Biochemist: What are we starting from?

Structural biologist: A nanobody against holo-[acyl-carrier-protein] synthase from a candidate division WOR-3 bacterium. Every structure and outcome here is computed, with no experimental check.

Biochemist: Here are the sequences, numbered sequentially rather than by an antibody scheme.

Target: MTLFKMISVGVDIVSVRRISFLIEKYGNRFLERVYSKRERNYCNGKKDPPICFAGKFAAKEAVIKALSLKNVSLKNIEILNSDGAPFVVVNGEVINGVSISVSHERDFAVAVCAFIKEV

Nanobody: QVQLVESGGGLVRTGGSLRLSCAASGSSLRVKDMKWYRQAPGLQREWIATIEFDGFTKYASSVEGRFTGSRENEETVYLYLNNLEPEDTAVYYCEVIDYLSGVSYWGQGTQVTVSS

The predicted pose of the binder on its target:
Amino acid sequence: MTLFKMISVGVDIVSVRRISFLIEKYGNRFLERVYSKRERNYCNGKKDPPICFAGKFAAKEAVIKALSLKNVSLKNIEILNSDGAPFVVVNGEVINGVSISVSHERDFAVAVCAFIKEV
Amino acid sequence: QVQLVESGGGLVRTGGSLRLSCAASGSSLRVKDMKWYRQAPGLQREWIATIEFDGFTKYASSVEGRFTGSRENEETVYLYLNNLEPEDTAVYYCEVIDYLSGVSYWGQGTQVTVSS
Repeated sequence: MTLFKMISVGVDIVSVRRISFLIEKYGNRFLERVYSKRERNYCNGKKDPPICFAGKFAAKEAVIKALSLKNVSLKNIEILNSDGAPFVVVNGEVINGVSISVSHERDFAVAVCAFIKEV
Repeated sequence: QVQLVESGGGLVRTGGSLRLSCAASGSSLRVKDMKWYRQAPGLQREWIATIEFDGFTKYASSVEGRFTGSRENEETVYLYLNNLEPEDTAVYYCEVIDYLSGVSYWGQGTQVTVSS
């Protein structure tokens, strides 16, 4: 049996200003549609919650691209933290072999997801 | 690239019903509103319904109670036209507004004709 490591990468960039607009326009309707309760509790504890929400939005989209997810709502792709390190839960299951990094610059959040699997 | 296709138009008698659909293909973004408009010959385009990203609906007073919008999924919405009258004869258009990109897209329209 020959084991190969395959790397799938997803990246996404999100405007913090546009996330802020959605929060202002729709409030909890937007937040509850896109983010889990755990994610909302985490971001609402930050000094600037829209920055946190934009980062998680970008991370969710990056995960979808890296894992080629289909028919999964954004709410069910959770970007969570343990001891400062992010991890991913999809439909209630922790996803192994995934690395996520999020960066912010001015009005944008960018996220990269790398997924390593053995073939 | 988002592409919009309206369908379901046709010829129907007064009092009849039709179901219009609007399918937005190529969209990877999940936070978008889909709006219905209509334009009768010689008149201005008129907003008639909005189906918001989470399925919430709003209607123009001219069609409220007769038209019902629904969201099938992230790509497709329907507009049910009931108790149609000759005054409802128009080309019906769908617009998708993607608030995260700030871009709106329009379909080609579908003709609805209501005969006496």

How does it sit?

Structural biologist: Against a largely helical surface. In CDR1, R30 forms a salt bridge with target E61, V31 meets a hydrophobic patch, and D33 hydrogen-bonds to target Y26. CDR2 gathers around target R29. In CDR3, Y99 and L100 cover target I19, F21, L22 and F57, and their backbone hydrogen-bonds to target R18.

Biochemist: The nanobody's E52 forms a salt bridge with target R29. What does E52Y do?

Structural biologist: It scores far below the start, with no reliable pose. Tyrosine probably cannot replace the negative charge that pairs with arginine.

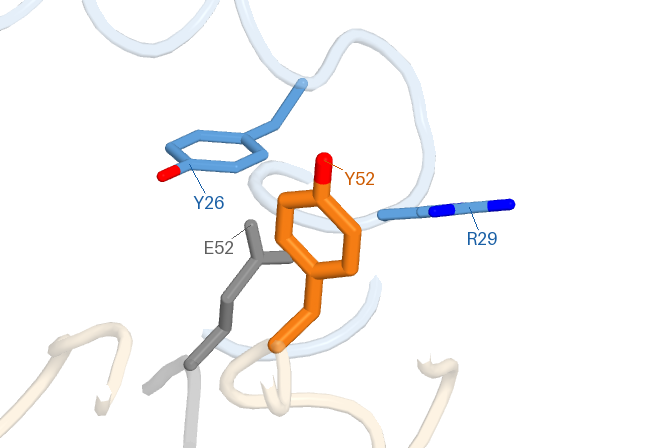
E52Y near target Y26 and R29, with the old side chain gray, the new one orange and target residues blue. The close-ups each come from a single predicted structure, whose polar contacts are dashed; the text follows the consensus of the predictions, so the two can differ.

Biochemist: And D33Q, at the hydrogen bond to target Y26?

Structural biologist: That comes out far behind in the prediction, its placement uncertain. Glutamine can hydrogen-bond too, but is longer and neutral, so reach or charge may matter.

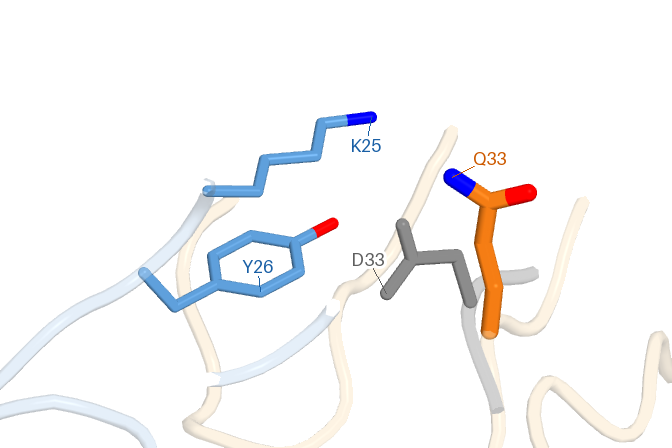
D33Q beside target K25 and Y26.

Biochemist: CDR2's D54 also pairs with target R29. What about D54S?

Structural biologist: It scores far below the incumbent and has no convincing pose. Serine gives up the salt bridge, which E52 alone apparently cannot make up for.

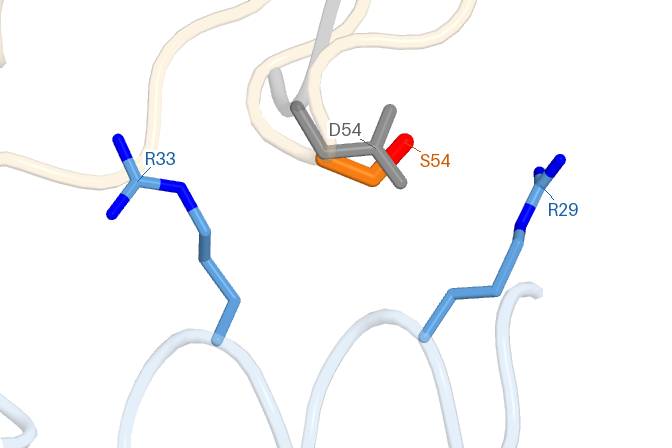
D54S with target R29 and R33.

Biochemist: F53V changes the ring lying against target Y26, F30 and R33.

Structural biologist: The prediction puts it far behind, without a clear binding mode. Valine is probably too small to span those side chains.

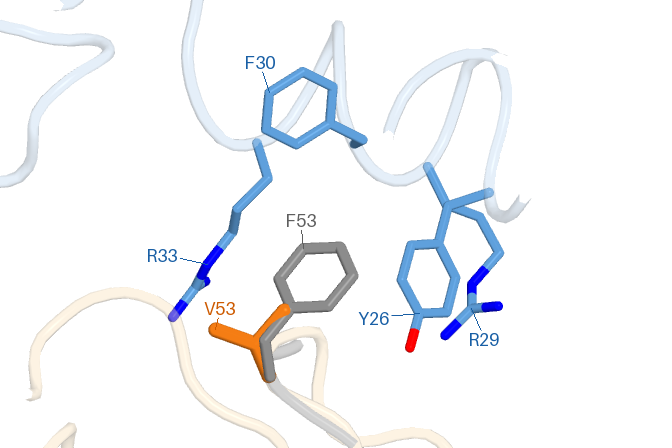
F53V overlaid on the earlier pose, among target Y26, R29, F30 and R33.

Biochemist: Suppose we combine R30Y, F53G, F56Y and G102H? R30 touches target E61 and L74, F53 fills the site just described, F56 rests on target R29, and G102 grazes target R18.

Structural biologist: Together they score far below the incumbent, and the pose is unreliable. Losing the F53 ring is a plausible cause, given F53V, but this variant cannot separate the changes.

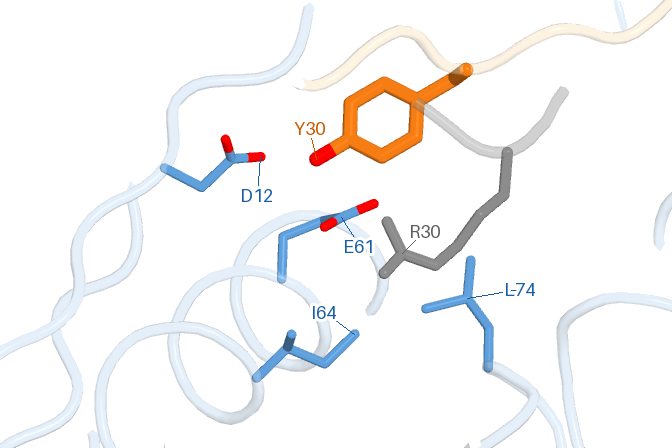
R30Y overlaid on the earlier pose, near target D12, E61, I64 and L74.

Biochemist: Back at the salt bridge to target R29, how does D54N fare?

Structural biologist: Far behind, again with no dependable placement. Asparagine keeps roughly aspartate's shape, so this and D54S both point to the charge.

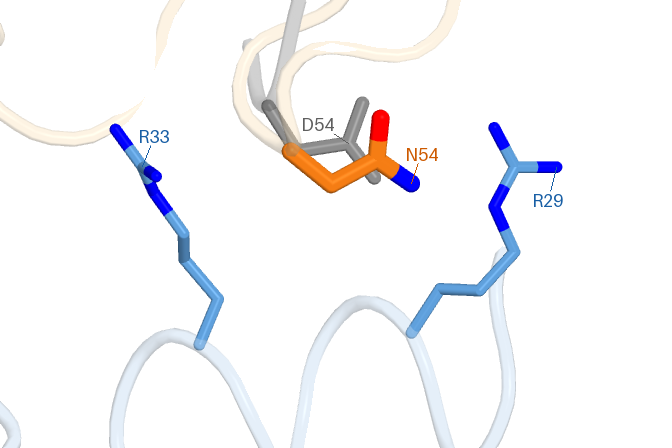
D54N with target R29 and R33.

Biochemist: CDR1's V31 nestles against target L22, F30 and F57. What happens with V31T?

Structural biologist: It scores below the incumbent, and its pose is uncertain. Threonine is similar in size, but its hydroxyl probably suits these nonpolar neighbors poorly.

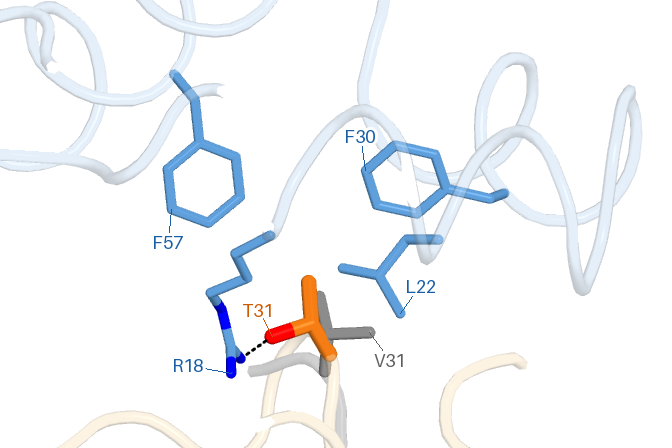
V31T near target R18, L22, F30 and F57.

Biochemist: And V31L, in that same patch?

Structural biologist: It comes out far ahead and becomes the incumbent. Leucine contacts target V34 and F57, suggesting that its extra length reaches further into the patch. Meanwhile, the nanobody's Y99 trades a hydrogen bond to target K25 for packing against it.

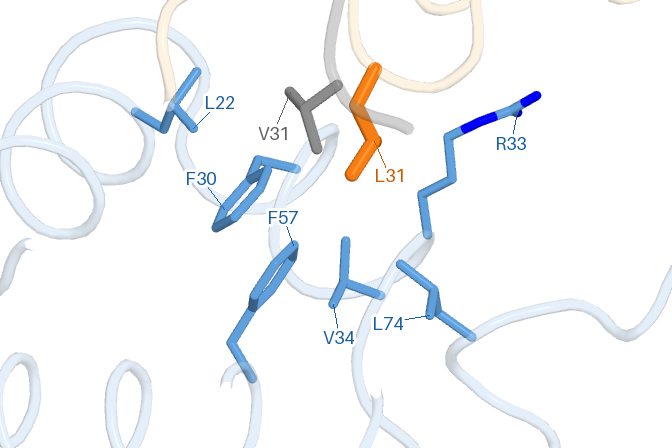
V31L among target L22, F30, R33, V34, F57 and L74.

Biochemist: So Y99 now lies against target F21, L22 and K25. What does Y99M give?

Structural biologist: A variant that scores below the incumbent. Methionine touches target L22 and Y26, leaving F21 and K25, and the nanobody's D33 loses its hydrogen bond. Those losses seem to outweigh new contacts between the nanobody's L31 and target F30, and between framework E74 and target R33.

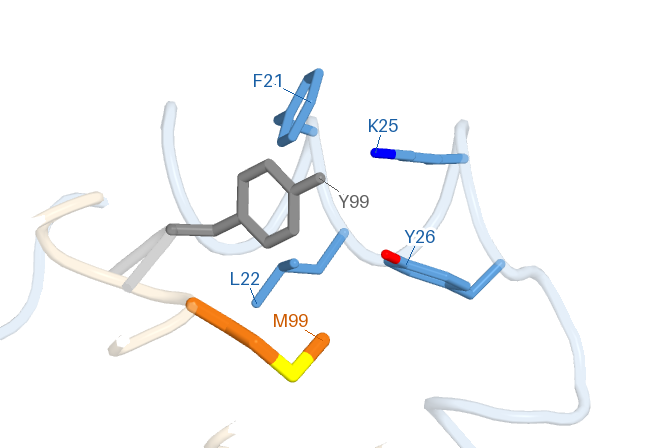
Y99M with target F21, L22, K25 and Y26.

Biochemist: What about R30Y alone? In the incumbent, that arginine only brushes target I64, V72 and L74.

Structural biologist: It comes out ahead and is carried forward. Tyrosine settles against target L74, the nanobody's L31 adds contact with target F30, and framework E74 forms a salt bridge with target R33. Arginine had already lost its bridge to target E61, so a ring probably suits this hydrophobic edge at little cost.

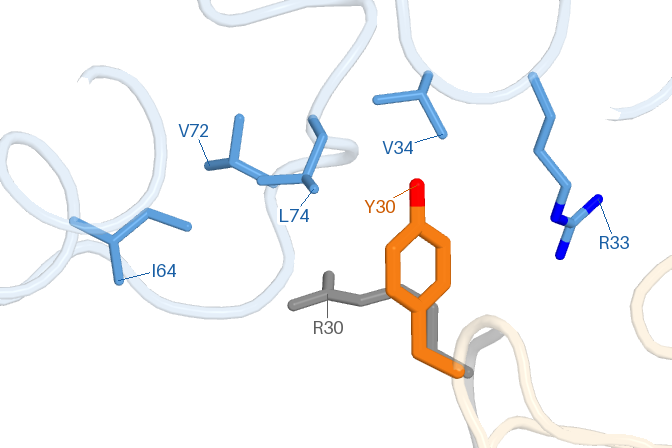
R30Y near target R33, V34, I64, V72 and L74.

Biochemist: CDR2's F56 now makes only glancing contact with target R29. And F56Y?

Structural biologist: It scores about level, so the incumbent stays. Tyrosine touches the arginine just as lightly, and its hydroxyl appears to add nothing.

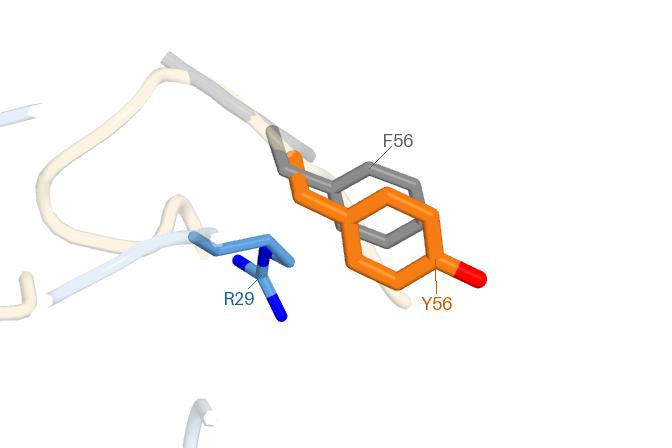
F56Y beside target R29.

Biochemist: F53Y makes the same swap amid target Y26, R29, F30 and R33.

Structural biologist: Here it falls far behind, with no trustworthy pose. This ring is more enclosed, so there may be neither room nor a partner for a hydroxyl.

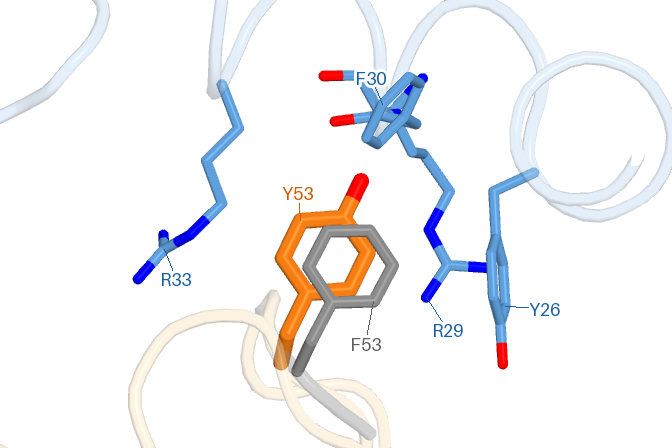
F53Y overlaid on the earlier pose, among target Y26, R29, F30 and R33.

Biochemist: The nanobody's L31 sits against target F30, V34 and F57. How about L31S?

Structural biologist: That scores far below the incumbent and cannot be placed reliably. Small, polar serine presumably leaves the patch unfilled.

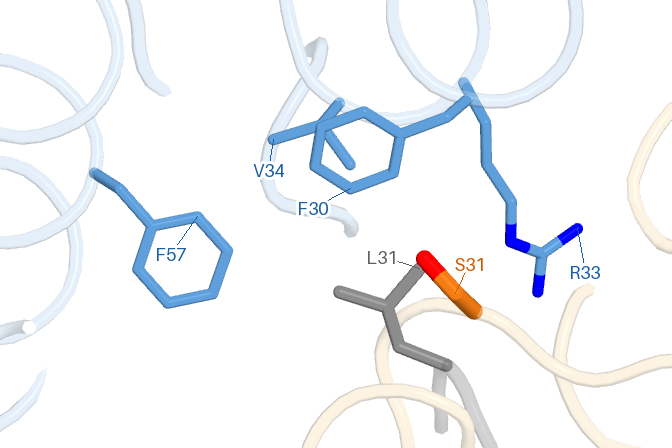
L31S with target F30, R33, V34 and F57.

Biochemist: Take Y30M, L31I, F53L and S101I together. Y30 rests on target L74, L31 and F53 occupy their neighboring sites around target F30, and S101 skims target R18.

Structural biologist: The combination comes out far behind, with its binding mode unresolved. All the replacements are hydrophobic, which suggests that shape matters too, though no single change can be blamed.

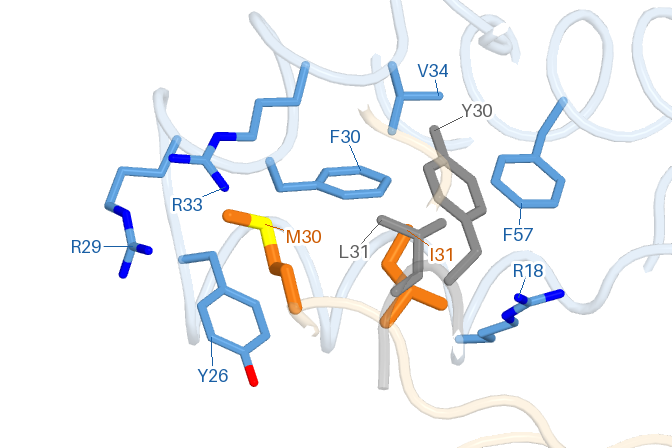
L31I and Y30M with target R18, Y26, R29, F30, R33, V34 and F57.

Biochemist: What does L31R do where leucine meets target F30, V34 and F57?

Structural biologist: It scores far below the incumbent, with no credible pose. Burying a long, charged side chain there is probably costly, especially near target R33.

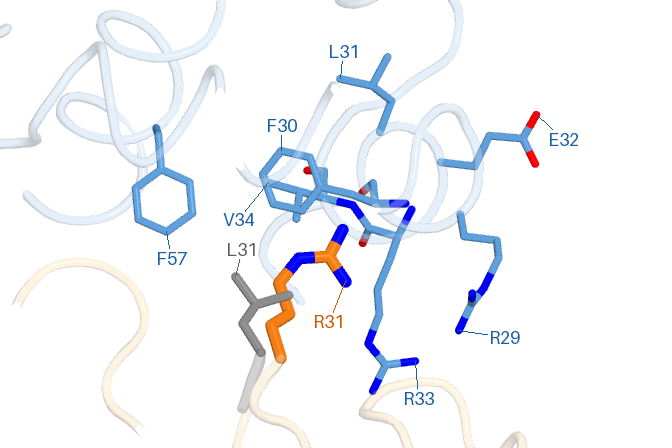
L31R overlaid on the earlier pose, near target R29, F30, L31, E32, R33, V34 and F57.

Biochemist: Consider S27D, F56I, T57V and S101Q. The nanobody's S27 and T57 have no stable target contacts, while F56 and S101 lightly touch target R29 and R18, respectively.

Structural biologist: This variant comes out ahead, and all four changes are kept. I56 packs against target R29, Q101 still only grazes target R18, and D27 and V57 make no lasting contact. Isoleucine may fit the arginine's nonpolar stem better, but the gain belongs to the group.

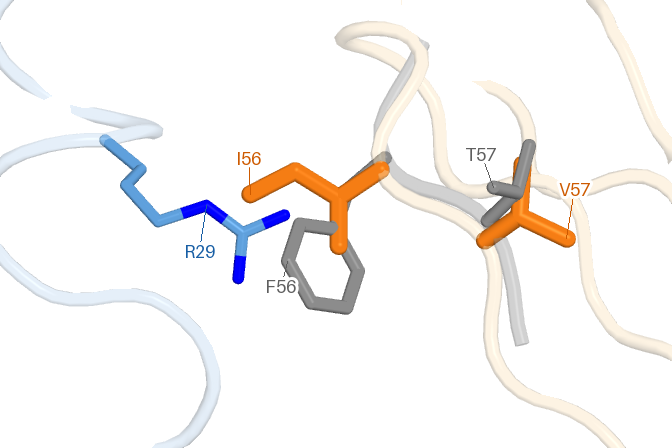
F56I and T57V near target R29.

Biochemist: And Y30H, D33G, Y99L and L100M? On the target, Y30 touches R33 and L74, D33 bonds to Y26, Y99 covers F21, L22 and K25, and L100 meets I19, L22 and F57.

Structural biologist: They score far below the incumbent. H30 reaches target E61, I64 and L74, and F53 gains a backbone hydrogen bond to target R33. But G33 loses the bond to target Y26, and E52 stops packing there. L99 only brushes target R18 and L22, while M100 keeps target I19 and F57 but loses L22. Thinner coverage of that helix may explain the drop, though no change is isolated.

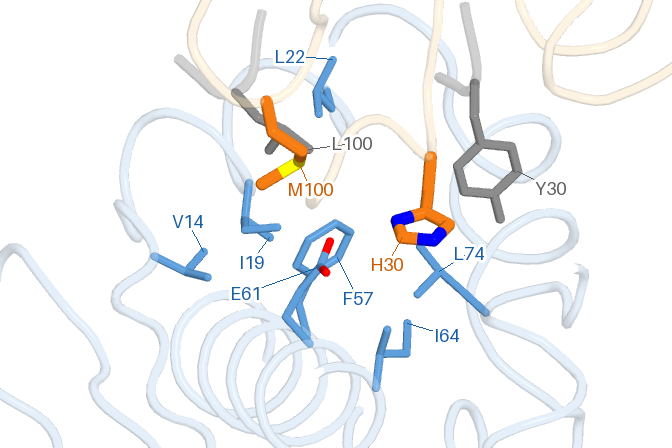
L100M and Y30H with target V14, I19, L22, F57, E61, I64 and L74.

Biochemist: Which design is best overall?

Structural biologist: The one carrying S27D, R30Y, V31L, F56I, T57V and S101Q. It scores far above the start, with a confidently predicted interface.

Its sequence is: QVQLVESGGGLVRTGGSLRLSCAASGDSLYLKDMKWYRQAPGLQREWIATIEFDGIVKYASSVEGRFTGSRENEETVYLYLNNLEPEDTAVYYCEVIDYLQGVSYWGQGTQVTVSS

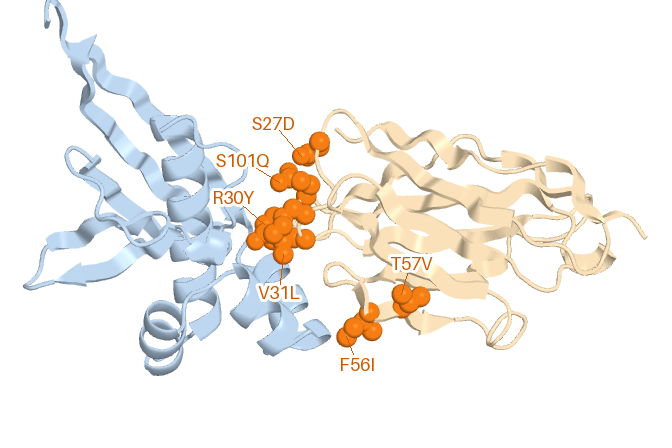
The final complex, with the target pale blue, the nanobody pale orange and side chains that differ from the start as orange spheres.

Biochemist: What does this target want from a binder?

Structural biologist: The predictions favor a hydrophobic center with acidic partners around it. That means leucine at nanobody position 31, against target F30, V34 and F57, and phenylalanine at 53, among target Y26, R29, F30 and R33. They favor E52 and D54 paired with target R29, and D33 bonded to target Y26.

Tyrosine suits position 30, by target L74, and position 99, over target F21, L22 and K25. L100 adds hydrophobic cover, though it was never changed alone. Position 56 is more tolerant, with isoleucine in the best design. The changes to avoid, by these predictions, are neutral replacements for the acids at 33, 52 and 54, polar or charged residues at 31, and a smaller side chain or an added hydroxyl at 53.